Substitutions in a minibinder against an HTH hxlR-type protein

The target was an HTH hxlR-type domain-containing protein from Methanocorpusculaceae.

Target sequence: MVIISEELPVHSEICFCPLHGLLDTISKKWALMIIAVIGNHGSAGFNELKRYLCNISSKTLSNTLKDLEEAGLISRQVVDQTPPVVRYYLTVPGWELRELLIPLLTWVMRNGGHADEGCPIHVHCEMPEK

Starting binder, 92 residues: NELAKKIKDEKDRKRYLRNSKRLYKEFKEILKKNQKRKIKEGKKKLSDEEIREVAKVEGENQAYYAYRFPELGTEEILEESLQKFKKILENQ

Here is the predicted structure of the unmutated complex.
């Protein structure tokens, strides 16, 4: 058999089935915002995340953090024992995801017109001026 | 240091590693001082290995954050991360 082009086949059928696990996790309402916010500060505690995200419930935040940790996108560290102080950090895949996320979130801000909503990167956000 | 591998430019990678190493030393000192305080108060403390791991993770992540947002001032970000961490521990 002779292969003339190194680009064959160019148009393969794509199956989306392998995407379900991780895609399901990052598709949850707060998941991408949590990733973005942790990256905006290098690390973040639970109460900091609640303040940055505004309307998230403690139950939702806790469950989403657990899901993100299980997916390998964030890591959890105990930084003091008495009282317990916990901080969350992006893993390498978490940082990779964040890099892909920033242009998406920037596009959303420009096209969504929600200047009065919280910005997941509010420290570094450039809100469009009207 | 796996975050360093994501930095393509050699000069940026070297600066990141230098900043990460600096922050590791400084976070470690903050943690050690906090643990001395906990010991004097008769409270449970982190082990030396736990201190090193926290300092490593915090330092690597804060240095990477500073690399990603150079327009905000690399030195300012590094200093702010140290002061915030110190405040978090002191305000417990």
């Amino acid at each position: 058999m002779v292969i003339i082009s190194e680009e064959l086949p160019v148009h393969s059928e794509i199956c989306f089935c392998p995407l379900h696990g991780l895609l399901d996790t990052i598709s949850k309402k707060w998941a991408l915002m949590i990733i973005a916010v942790i990256g905006n500060h290098g690390s973040a505690g639970f109460n900091e995340l609640k303040r940055y995200l505004c309307n998230i419930s403690s139950k939702t935040l806790s469950n989403t953090l657990k899901d993100l940790e299980e997916a390998g996108l964030i890591s959890r560290q105990v930084v003091d024992q008495t009282p317990p102080v916990v901080r969350y950090y992006l893993t390498v895949p978490g940082w990779e995801l964040r890099e892909l996320l920033i242009p998406l979130l920037t596009w959303v801000m420009r096209n969504g017109g929600h200047a009065d909503e919280g910005c997941p990167i509010h420290v570094h956000c450039e809100m469009p001026e009207k | 240091n796996e975050l360093a591998k994501k930095i393509k430019d050699e000069k940026d990678r070297k600066r990141y590693l230098r900043n990460s190493k600096r922050l590791y030393k400084e976070f470690k000192e903050i943690l050690k001082k906090n643990q001395k305080r906990k010991i004097k108060e008769g409270k449970k403390k982190l082990s030396d290995e736990e201190i090193r791991e926290v300092a490593k993770v915090e330092g690597e992540n804060q240095a990477y954050y500073a690399y990603r947002f150079p327009e905000l001032g690399t030195e300012e970000i590094l200093e702010e991360s140290l002061q915030k961490f110190k405040k978090i521990l002191e305000n417990q």

Every structure and every effect on binding described here was predicted by computer, and none was measured.

Round 1 made R68K/F69Y in the starting binder, the first template, and predicted affinity fell sharply. R68, on helix 3, had formed a salt bridge with target E99, while F69, in the following loop, lay against target R98. Both substitutions were conservative, yet the variant could not be placed reliably on the target, leaving the loss unexplained.

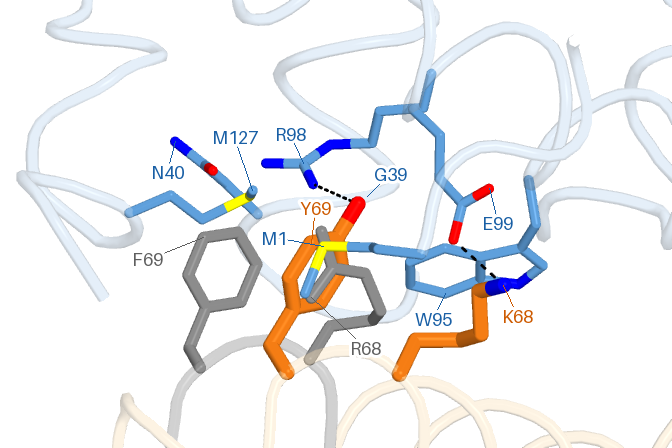
R68K/F69Y near target W95, R98 and E99, with old side chains gray, new ones orange and target residues blue. Here and below, any dashes link polar atoms that lie close in one sampled model; a bond that most other predictions lack is treated as absent in the text.

Round 2 tried Y65R/Q92N, and computed binding went up. On helix 3, R65 kept the tyrosine's hydrogen bond to the target's N40 backbone and its contact with H41, but no longer packed against N40 or G42. At the binder's C-terminus, N92 still touched target P83 and V85 and added hydrogen bonds to D80 and the P83 backbone. These may have outweighed the packing lost here and elsewhere, though neither substitution was tested alone. This variant became the template.

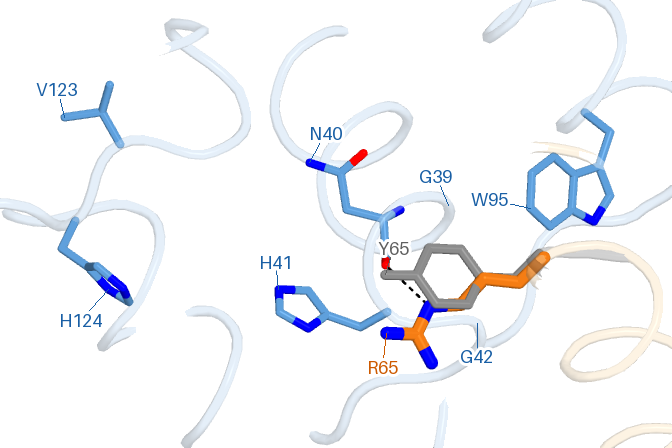
Y65R beside target N40, H41 and G42.

With E58W/R68D in round 3, predicted affinity dropped steeply. On helix 3, E58 had hydrogen-bonded to target S43 and Y89. No dependable complex emerged, but tryptophan may have been too bulky for that polar site, and D68 would have set a negative charge opposite target E99.

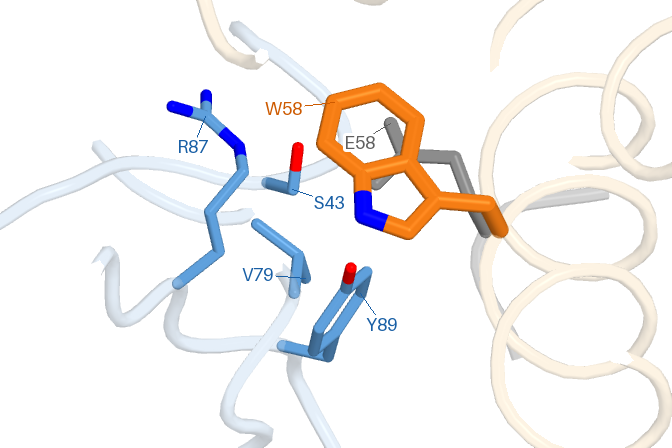
E58W overlaid on the template's pose, near target S43, R87 and Y89.

Round 4 introduced K38H/K44Y, and computed binding went far down. K38, on helix 2, had made a salt bridge with target D80 and a hydrogen bond to the T82 backbone. Histidine, shorter and mostly neutral, only hydrogen-bonded and packed with D80. In the binder's loop, Y44 rested on target Q81, which the lysine had only grazed, apparently too little compensation for the lost charge pair.

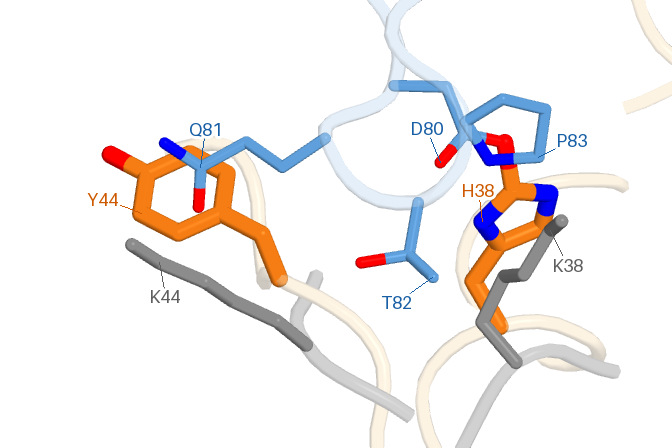
K38H/K44Y along target D80, Q81, T82 and P83.

Round 5, N34M/L46F, brought a large fall in predicted affinity. N34 on helix 2 had hydrogen-bonded to target D80, and loop residue L46 had packed against target V79 and Q81. The variant's position was uncertain, but methionine could not have replaced that bond, and phenylalanine may have crowded the target strand.

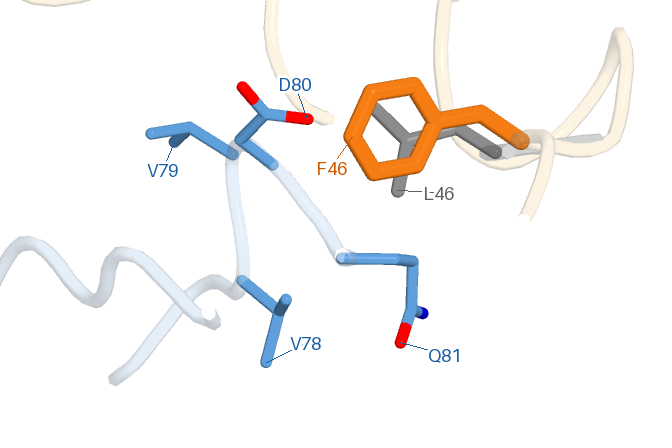
L46F laid onto the template's pose beside target V79, D80 and Q81.

In round 6, L46T/Y64R sent computed binding down a long way, with no trustworthy placement. Threonine offered less hydrophobic surface for target V79, and arginine removed the helix 3 aromatic ring that had leaned on target W95. Either loss could have contributed.

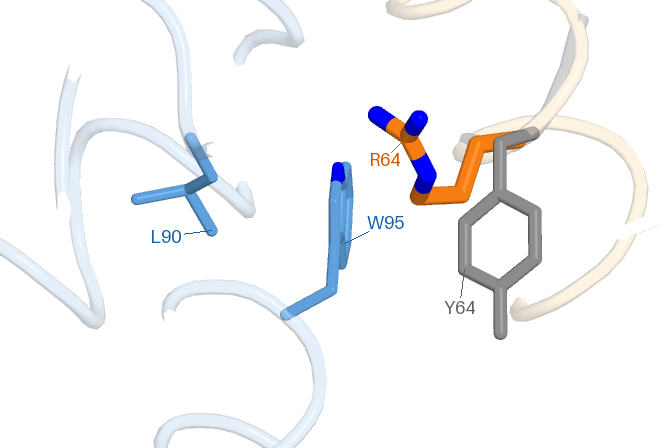
Y64R on the template's pose, with target L90 and W95.

Round 7 paired E58A/F69R, and predicted affinity fell heavily. The model settled on no clear arrangement. Alanine could not have kept the glutamate's hydrogen bonds to target S43 and Y89, and R69 may have been repelled by target R98, where phenylalanine had packed.

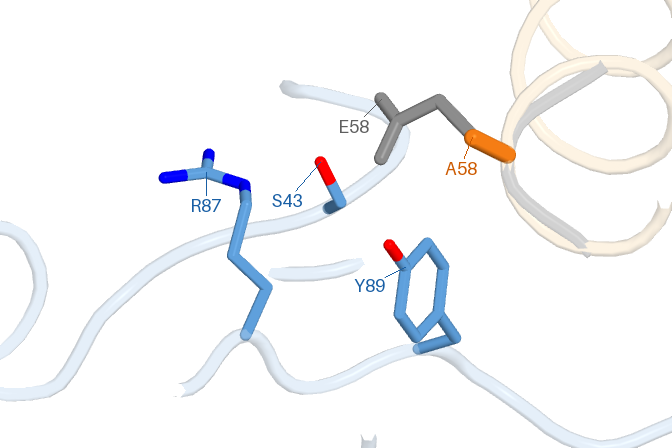
E58A superposed on the template's pose near target S43, R87 and Y89.

Round 8 tested R68K/N92L, and computed binding was much lower. Leucine lacked the amide that had let N92 hydrogen-bond to target D80 and the P83 backbone. Without a reliable structure, it was unclear whether K68 still reached target E99.

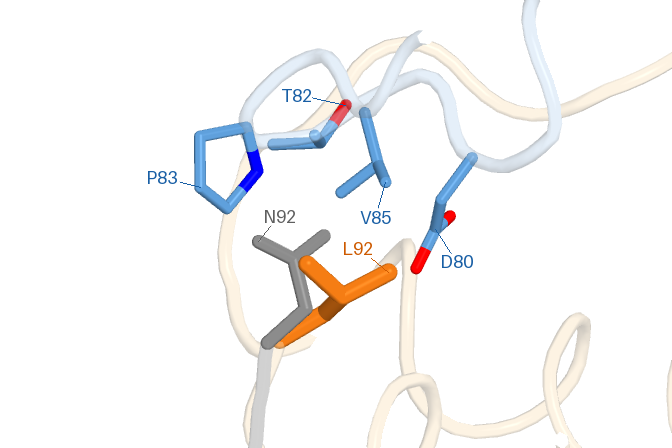
N92L placed on the template's pose beside target D80, P83 and V85.

After E58R/Q62N in round 9, predicted affinity fell. R58 kept a hydrogen bond to target Y89, lost the one to S43 and sat near the like charge of R87. Also on helix 3, the shorter N62 gave up a hydrogen bond to the target's H41 backbone and only brushed G42. Losing both polar contacts plausibly hurt, though contacts shifted elsewhere too.

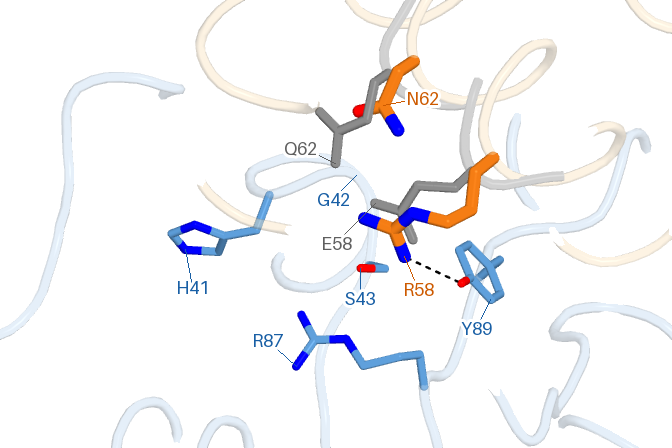
E58R/Q62N with target H41, G42, S43, R87 and Y89.

Round 10 made R68K/N92Q, and computed binding stayed about level, so the template was kept. K68 preserved the salt bridge to target E99. Q92 hydrogen-bonded to target D80 but not to the P83 backbone, and binder E58 gained a salt bridge with target R87. Lysine could evidently serve at 68, which cast suspicion on its partners in rounds 1 and 8, or on those combinations.

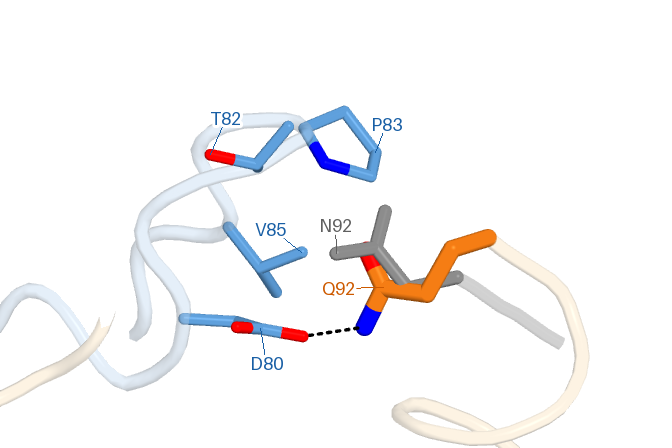
N92Q next to target D80, T82, P83 and V85.

In round 11, V57S/N92Q lowered predicted affinity. On helix 3, S57 still touched target Y89 and added a hydrogen bond to Q77. This time Q92 packed against target P83 and V85 with neither of the asparagine's hydrogen bonds, and binder F85 lost contact with target R87. The new polar contact apparently did not make up the difference.

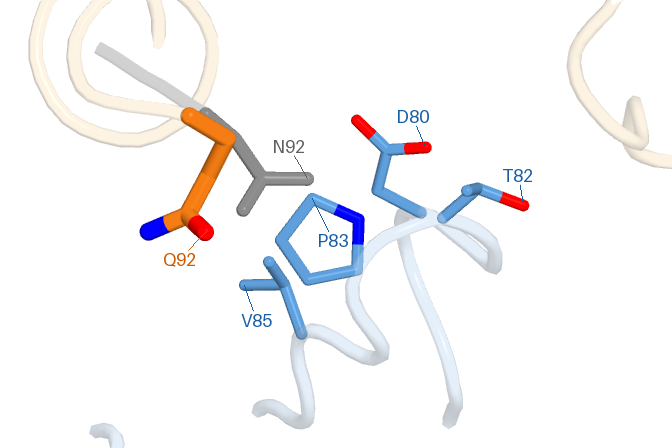
N92Q among target D80, P83 and V85.

Round 12 combined E58R/R68K, leaving computed binding essentially unchanged and the template in place. R58 hydrogen-bonded to target S43 despite nearby R87, K68 paired with target E99, and binder E53 and V54 picked up contacts with target Q77. A negative charge at 58 thus seemed dispensable, making Q62N the likelier problem in round 9.

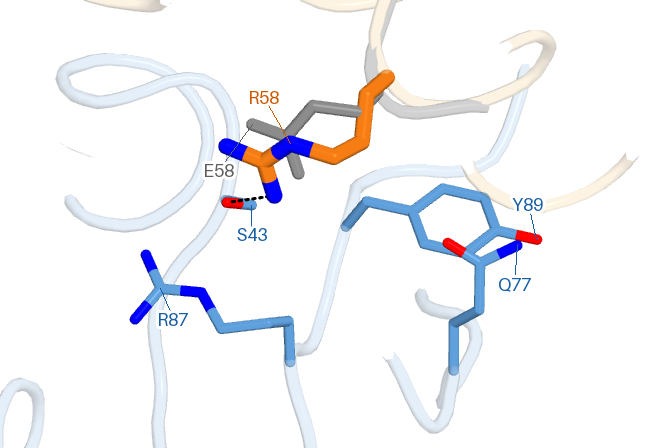
E58R near target S43, Q77, R87 and Y89.

With K84F/N92Y in round 13, predicted affinity fell a great deal, and no convincing complex formed. On helix 4, phenylalanine removed a positive charge near target R87, but also the lysine's salt bridge to target E48. Tyrosine may also have been too large for the site by target D80 and P83.

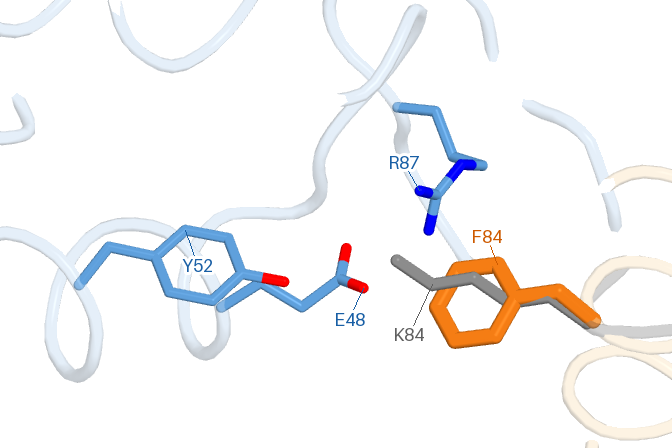
K84F overlaid on the template's pose with target E48, Y52 and R87.

Round 14 introduced K45P/E76K, and predicted affinity rose. Loop position 45 only skimmed target Q81 before and after, and position 76 on helix 4 had no consistent target contact, so direct contacts did not explain the gain. Proline may have stiffened the loop, or lysine altered the binder's charge balance. Elsewhere, binder V57 and Q62 regained their packing against target Q77 and G42, respectively. This variant became the template.

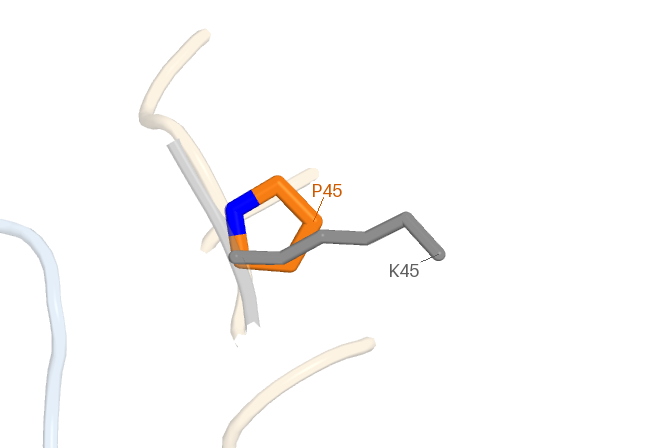
K45P, with no target residue close enough to be drawn.

Round 15 tried F69V/L89K, and computed binding went down. V69 lost the phenylalanine's contact with target R98. On helix 4, K89 traded packing against target V79 and D80 for a salt bridge to D80, while binder F85 came away from target V79 and R87. The charge pair was probably worth less than the lost packing.

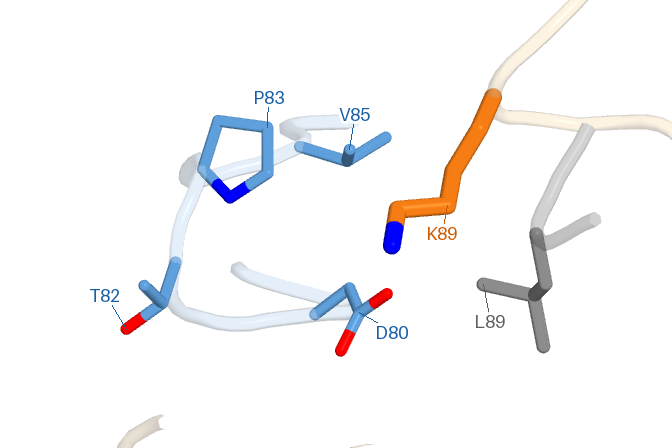
L89K near target D80, P83 and V85, with the old binder laid onto the new pose.

In round 16, L89H/N92H cut predicted affinity severely, and the variant's placement was unreliable. Histidine was presumably too polar to replace leucine against target V79, or the wrong shape to copy the asparagine's hydrogen bonds to target D80 and P83.

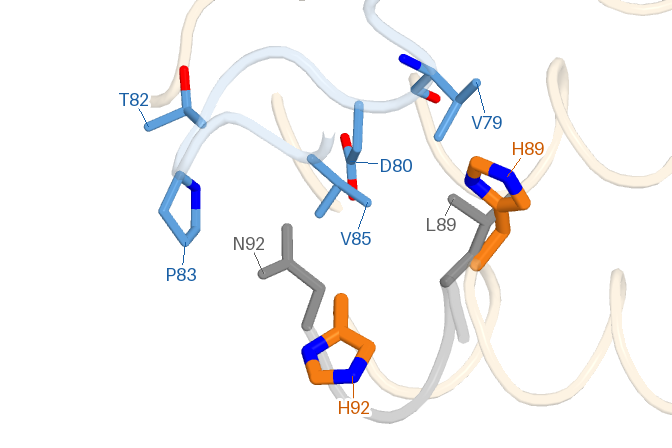
L89H/N92H on the template's pose beside target V79, D80, P83 and V85.

Round 17 made V57H/E58Q, and computed binding went down sharply, with no credible bound structure. V57 had fitted against target Q77 and Y89, where a histidine ring may have been too big. Glutamine could in principle still have hydrogen-bonded to target S43 and Y89, but the two effects were not separated.

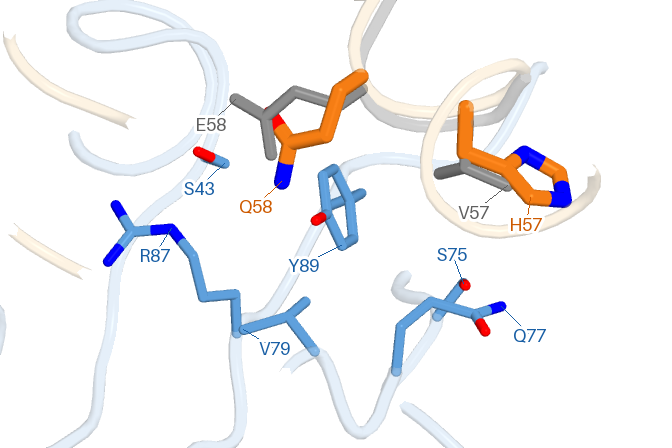
V57H/E58Q superposed on the template's pose near target S43, Q77 and Y89.

The best design was the round 14 template, carrying K45P/Y65R/E76K/Q92N. Its predicted affinity was far above the starting binder's, and its interface was modelled with confidence.

Final sequence: NELAKKIKDEKDRKRYLRNSKRLYKEFKEILKKNQKRKIKEGKKPLSDEEIREVAKVEGENQAYRAYRFPELGTEKILEESLQKFKKILENN

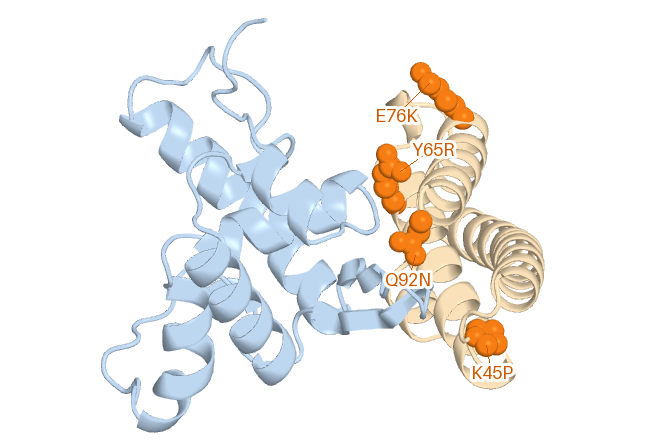
The final complex, with the target pale blue, the binder pale orange and side chains that differ from the start as orange spheres.

Overall, the predictions favored a binder that covered target V79 with hydrophobic side chains (L46, V54, F85 and L89) and met target D80 and the loop after it with lysine at 38 and short amides at 34 and 92. On helix 3, they favored a compact valine at 57, hydrogen-bonding side chains at 58, 61, 62 and 65, an aromatic ring at 64 against target W95, and a positive charge at 68 for target E99. The best design also kept F69 against target R98 and K84 paired with target E48, and carried P45 and K76 outside the main contacts.

The predictions disfavored variants that put new rings at 38, 46, 57, 58 or 92, polar side chains at 46 or 89, or an acid at 68, along with all those that replaced F69. Because substitutions came in pairs, these preferences for single positions remained inferences.